Nanobody substitutions against an Xre/MbcA/ParS-like antitoxin protein

The target is a Pseudomonadota protein containing an antitoxin Xre/MbcA/ParS-like toxin-binding domain. The nanobody's site spans a short helix and loops near the N-terminus, plus the charged face of a later helix.

Target sequence: MATTGFLHQVISDEGFIAANTLAKVLHITQNDLAEVTGLSRDSVTKSARCKSRSTQARLRDTVEIINRVAEWSGGVGRAFAWFRSQPLPSFGDKTAEDLVKEGRAEAVKAYLARIADGGYA

Starting nanobody: EVQVVESGGGLVQPGGSLRLSCAASGFLGNIDVDYVAWYRQAPGNQHERVAIILTDGTTSYPDSVKGRFTISRDNAKNTGYLQMNSLKSEDTAVYYCARYIQYRDSDSLLSYWGQGTQVTVSS

All structures and outcomes here are computed, with each design judged at its predicted interface rather than measured. Numbering is sequential along each chain, and residues belong to the nanobody unless marked as the target's. The starting design is the first running best.

Ser106→Phe/Asp107→Trp/Leu109→Ser, all in CDR3, is predicted to bind far worse. Originally, the Ser106 backbone hydrogen-bonds to target Arg53, and Leu109 rests against target Gly15 and Phe16. The variant cannot be placed reliably, so lost leucine packing and crowding by the new rings are only possible causes.

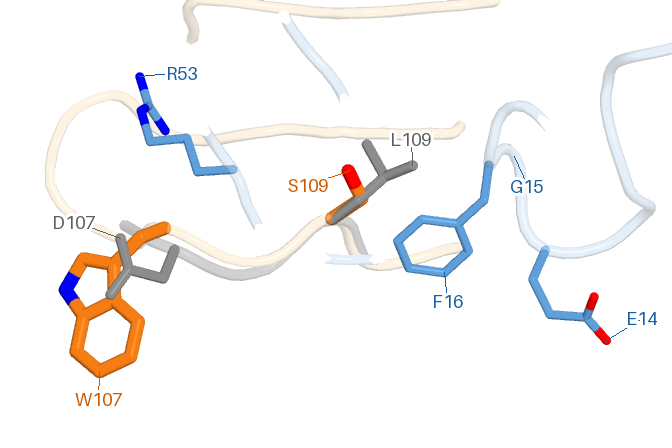
Asp107→Trp/Leu109→Ser overlaid on the earlier pose near target Gly15, Phe16 and Arg53, with old side chains gray, new ones orange and target residues blue. Each close-up shows one of several predicted models, with close polar atoms joined by dashes; the description keeps to bonds found in a majority of the models.

Asp32→Tyr/Thr59→Asp/Tyr61→Phe/Leu109→Ser underperforms in silico. Its binding geometry is uncertain, but it removes both the leucine and the CDR1 charge that pairs with target Arg53, and either could matter.

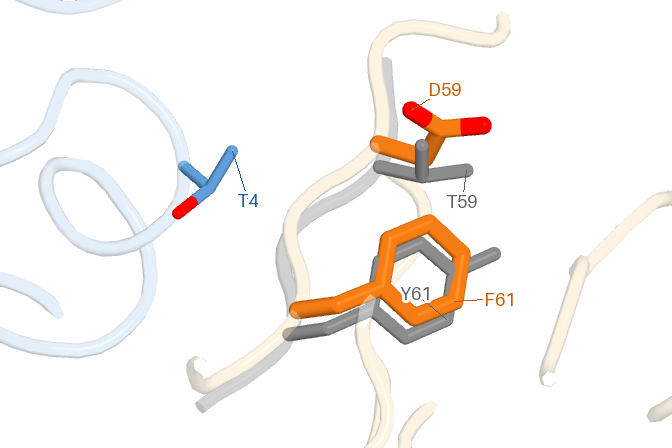
Tyr61→Phe/Thr59→Asp with target Thr4.

Asp32→Glu/Asp34→Asn/Leu110→Arg is predicted to strengthen binding and becomes the running best. One methylene longer than aspartate, Glu32 keeps the salt bridge to target Arg53 and also reaches target Arg60. This probably outweighs the loss of two CDR3 hydrogen bonds to target Arg53. Positions 34 and 110 make no lasting contact, though they could contribute indirectly.

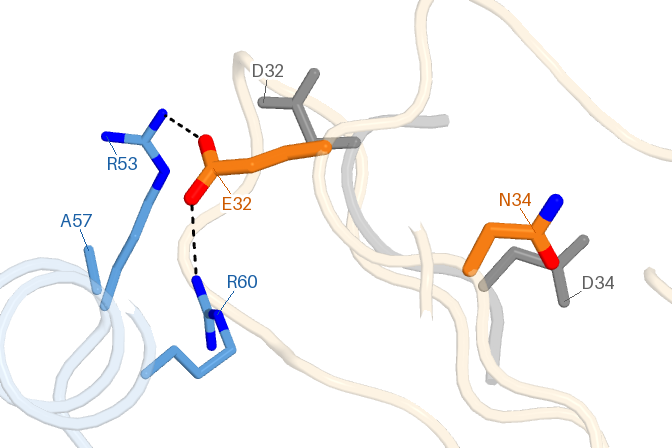
Asp32→Glu/Asp34→Asn with target Arg53 and Arg60.

Tyr100→Val/Leu109→Asn is expected to reduce affinity sharply. In CDR3, Tyr100 hydrogen-bonds to the backbone of target Asp13 and lies along the same loop that Leu109 touches. No dependable pose emerges, but a short valine and a polar asparagine would plausibly cover that loop poorly.

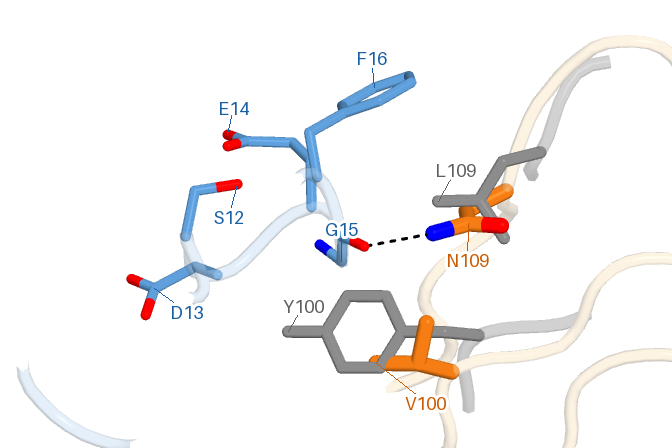
Tyr100→Val/Leu109→Asn beside target Ser12 to Phe16.

With Thr58→Tyr/Tyr61→Lys/Gln102→Tyr/Ser106→Trp, predicted binding is much weaker. In CDR2, Tyr58 leans on target Arg68 and Glu71, which threonine only grazes, and the Trp106 backbone hydrogen-bonds to target Arg53. These added contacts do not explain the decline.

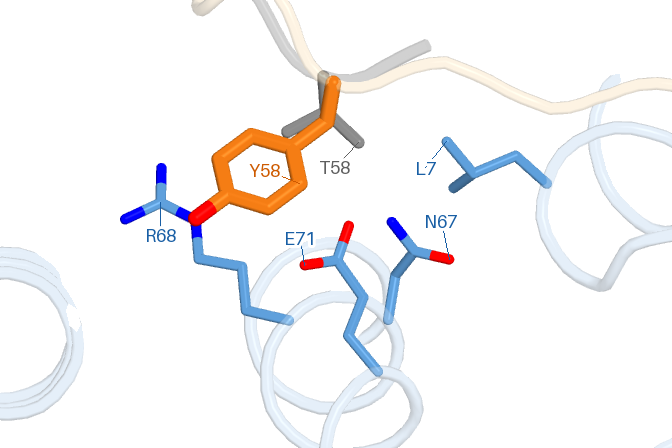
Thr58→Tyr near target Arg68 and Glu71.

Tyr61→Ala/Tyr100→Val/Asp107→Ser/Leu109→Ile underperforms by a wide margin in silico. Isoleucine keeps position 109 hydrophobic, yet the complex cannot be modelled with confidence. Removing the Tyr100 ring and hydroxyl from the target loop is again a candidate cause.

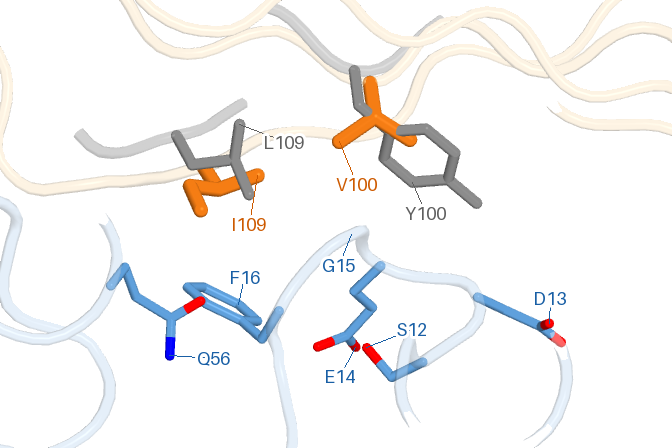
Tyr100→Val/Leu109→Ile beside target Ser12 to Phe16.

Tyr35→Asp/Arg104→Asp/Ser106→Glu/Leu109→His is predicted to diminish binding greatly. Three new acids might seem suited to the target's arginines, but the variant finds no reliable placement. Histidine may be too polar to replace leucine against target Gly15 and Phe16.

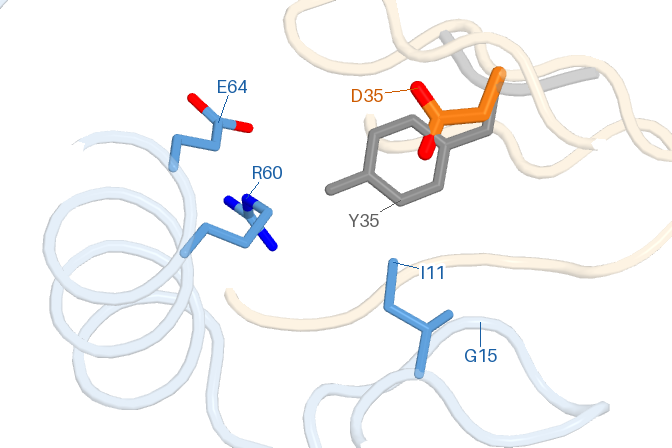
Tyr35→Asp overlaid on the earlier pose near target Arg60 and Glu64.

Thr55→Asn/Asp56→Ser/Thr58→Ser/Thr59→Ala, all in CDR2, is expected to enhance affinity and is carried forward. Asp56 forms a salt bridge with target Arg68 but also sits close to the negative target Glu64. Neutral serine gives up the bridge and removes the repulsion, apparently a favorable trade. The other three positions make little or no contact, while nearby Ser60 now packs against target His8 and bonds to its backbone.

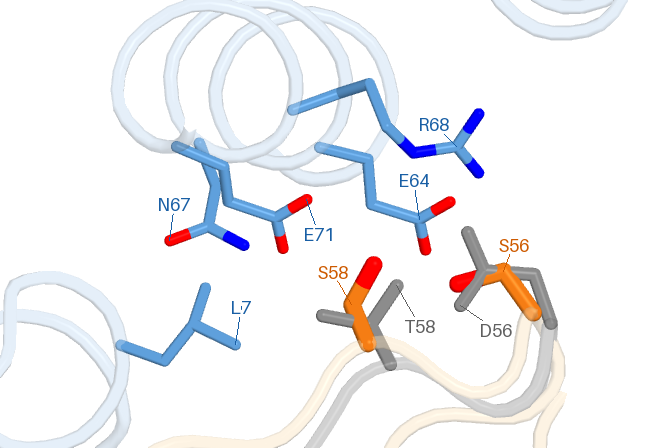
Thr58→Ser/Asp56→Ser with target Leu7, Glu64 and Arg68.

Arg104→Asp/Ser108→Glu is predicted to boost binding, and both substitutions join the running best. Position 104 bonds to target Arg53 through its backbone, so the bond survives the charge reversal, and position 108 has no stable contact either way. A more negative CDR3 may suit this arginine-bearing surface. Elsewhere, Ser56 gains a hydrogen bond to target Glu64.

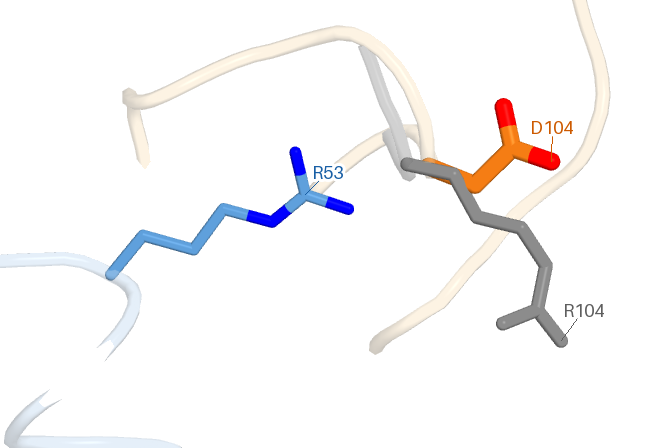
Arg104→Asp beside target Arg53.

Glu32→Tyr/Ser60→Arg/Tyr61→Gln is predicted to bind much worse. Tyrosine cannot reproduce the two Glu32 salt bridges, and arginine may fit poorly where Ser60 meets target Leu7 and His8. Without a trustworthy pose, both explanations remain tentative.

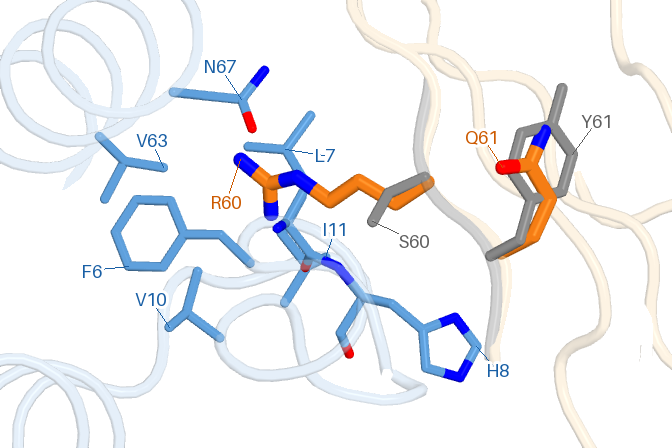
Ser60→Arg/Tyr61→Gln overlaid on the earlier pose near target Leu7 and His8.

For Ile52→Val/Tyr61→Arg/Ser106→Tyr/Asp107→Arg, expected affinity falls steeply. The smaller Val52 loses CDR2 packing against target Ile11, and position 61 loses a backbone hydrogen bond with target Gly5. The nanobody shifts, and the bond from Asp104 to target Arg53 also disappears, suggesting disruption across the site.

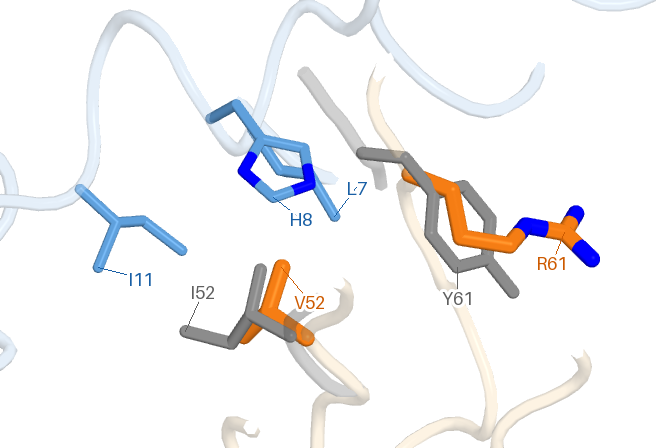
Tyr61→Arg/Ile52→Val with target Leu7, His8 and Ile11.

Ser56→Glu/Ser60→Glu/Asp105→Ser is predicted to weaken binding. Glu60 hydrogen-bonds to the backbone of target Phe6, Leu7 and His8, where serine bonds only to the last. However, Glu56 replaces a hydrogen bond to target Glu64 with a nearby like charge, which may cost more than those bonds repay.

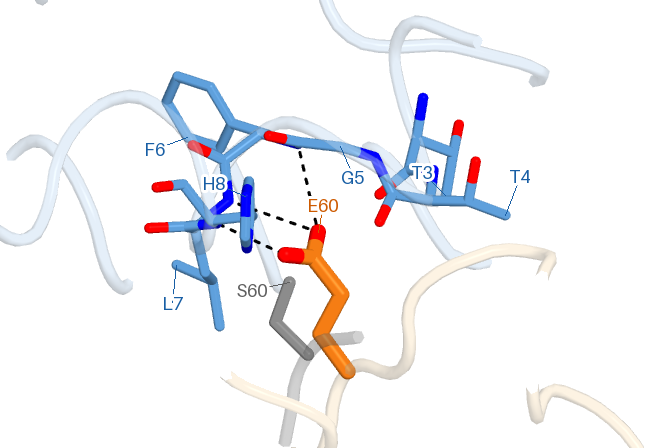
Ser60→Glu beside target Gly5 to His8.

In silico, Ser56→Asp/Tyr103→Gln underperforms the running best. Asp56 recovers the salt bridge to target Arg68 but gives up serine's hydrogen bond and again puts a negative charge beside target Glu64. Position 103 only brushes target Arg53 before and after, making position 56 the likelier cause.

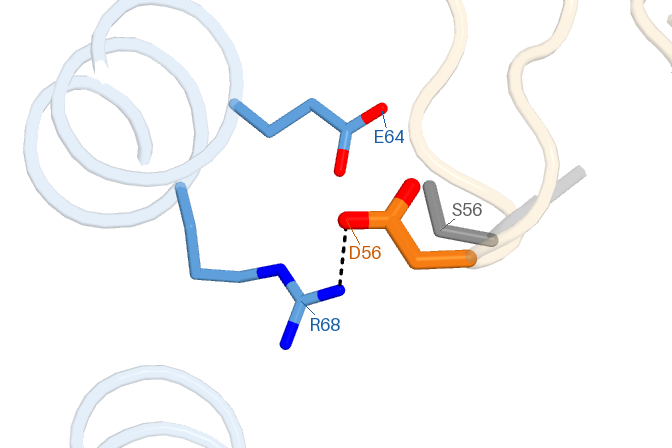
Ser56→Asp with target Glu64 and Arg68.

Tyr35→Arg/Ser58→Lys/Gln102→Tyr/Leu109→Ile is expected to reduce affinity severely. Its placement is unresolved. The new positive charges replace residues near target Arg60 and Arg68 and might be repelled, while isoleucine's different branching might disturb packing at position 109.

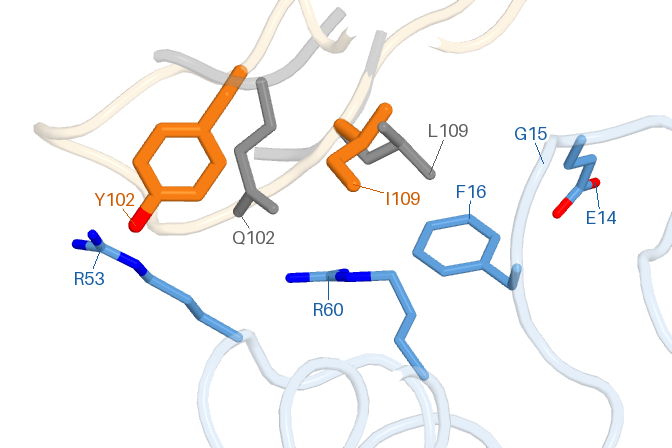
Gln102→Tyr/Leu109→Ile overlaid on the earlier pose near target Phe16, Arg53 and Arg60.

Val33→Tyr/Asp107→Gln is predicted to weaken binding greatly. Light contacts become closer packing, with Tyr33 against target Arg60 and Gln107 against target Arg53. Yet Glu32 loses its bridge to target Arg60 and CDR3 loses an acid, suggesting that packing on these arginines is a poor substitute for charge pairing.

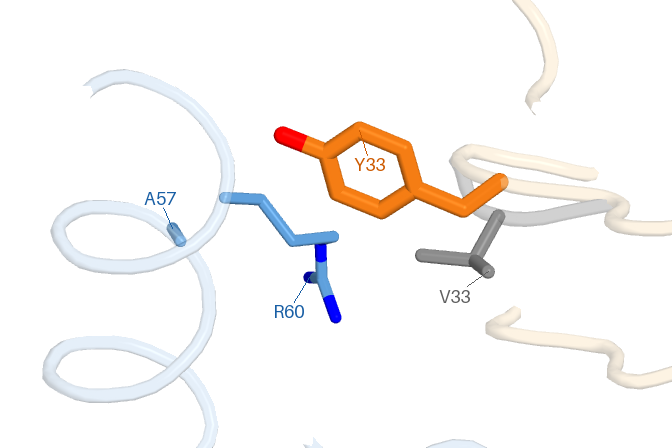
Val33→Tyr near target Ala57 and Arg60.

Predicted binding diminishes with Tyr35→Asp/Leu54→Val. In CDR1, Asp35 forms a salt bridge with target Arg60, which tyrosine only skims, but Glu32 loses its own bridge to that residue. The shorter Val54 also stops packing against target Ile11, so the variant seems to swap one bridge for another while shedding hydrophobic contact.

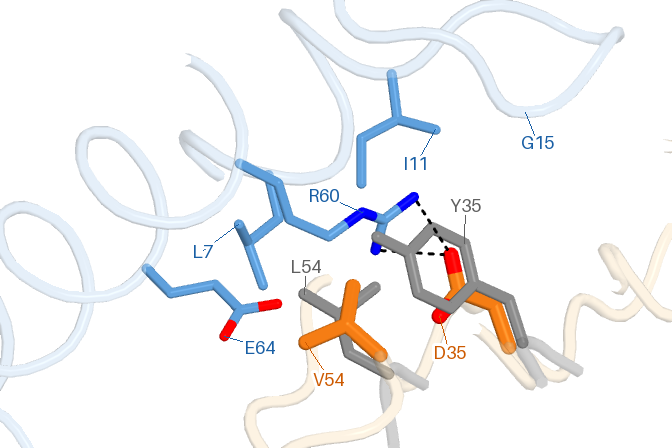
Leu54→Val/Tyr35→Asp with target Leu7, Ile11 and Arg60.

Glu32→Asp/Ser56→Asp, which restores two starting residues, is predicted to bind worse. Asp32 pairs with target Arg53 alone, and Asp56 again bridges to target Arg68 while sitting near target Glu64. Two added CDR3 backbone bonds to target Arg53 apparently fail to compensate.

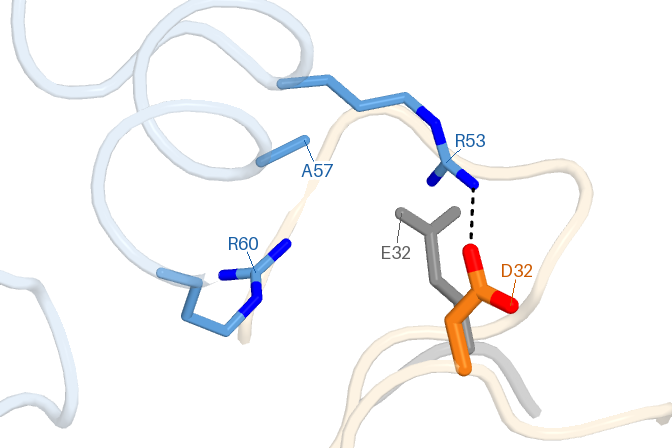
Glu32→Asp with target Arg53 and Arg60.

Tyr35→Ile/Ser60→Leu underperforms in silico. Position 35 stays peripheral, while Leu60 extends its packing to target Asn67 but lacks serine's hydrogen bond to the target His8 backbone. Its bulk may unsettle other contacts, since Arg49 loses a bond to target His8, Leu54 its packing against target Leu7, and Glu32 its bridge to target Arg60.

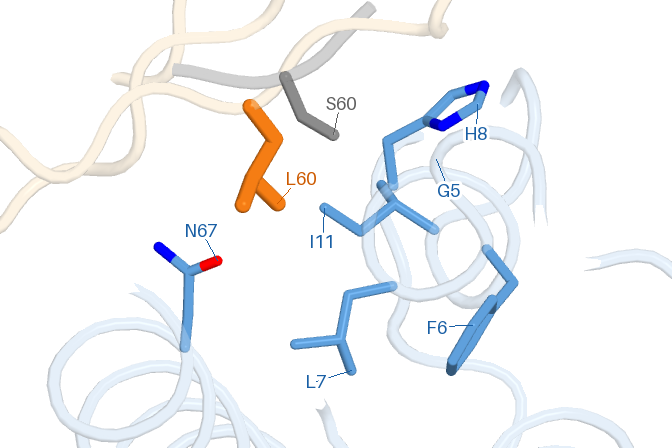
Ser60→Leu near target Leu7, His8 and Asn67.

The best design overall carries Asp32→Glu/Asp34→Asn/Leu110→Arg, Thr55→Asn/Asp56→Ser/Thr58→Ser/Thr59→Ala and Arg104→Asp/Ser108→Glu. It is predicted to bind far better than the start, with a confidently modelled interface.

Final nanobody: EVQVVESGGGLVQPGGSLRLSCAASGFLGNIEVNYVAWYRQAPGNQHERVAIILNSGSASYPDSVKGRFTISRDNAKNTGYLQMNSLKSEDTAVYYCARYIQYDDSDELRSYWGQGTQVTVSS

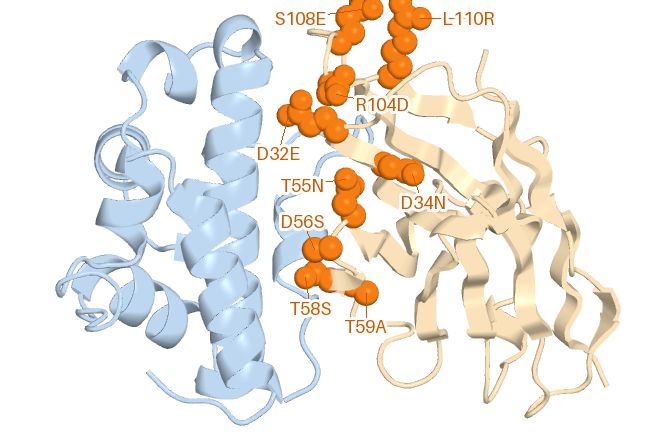
The final complex, with the target pale blue, the nanobody pale orange and side chains that differ from the start as orange spheres.

Along the target's charged helix, the predictions favor an acid at position 32 long enough to reach both target Arg53 and Arg60, a small neutral hydrogen-bonding residue at 56 facing target Glu64, and acids at 104 and 108 in CDR3. Near the target's N-terminus, they favor hydrophobic Ile52 and Leu54 over target Ile11, a small polar Ser60 at target His8, and aromatic Tyr100 with aliphatic Leu109 along target Asp13 to Phe16. The framework adds hydrogen bonds from residues that no variant alters: Tyr39 and His47 to target Asp13, and Arg49 to the backbone of target His8, Ile11 and Ser12.

The predictions disfavor an acid at 56, shorter side chains at 52 or 54, larger ones at 60, replacement of Tyr100 or Leu109, and changes that separate Glu32 from target Arg60. Every variant combines substitutions, so these preferences are inferences about individual positions rather than isolated effects.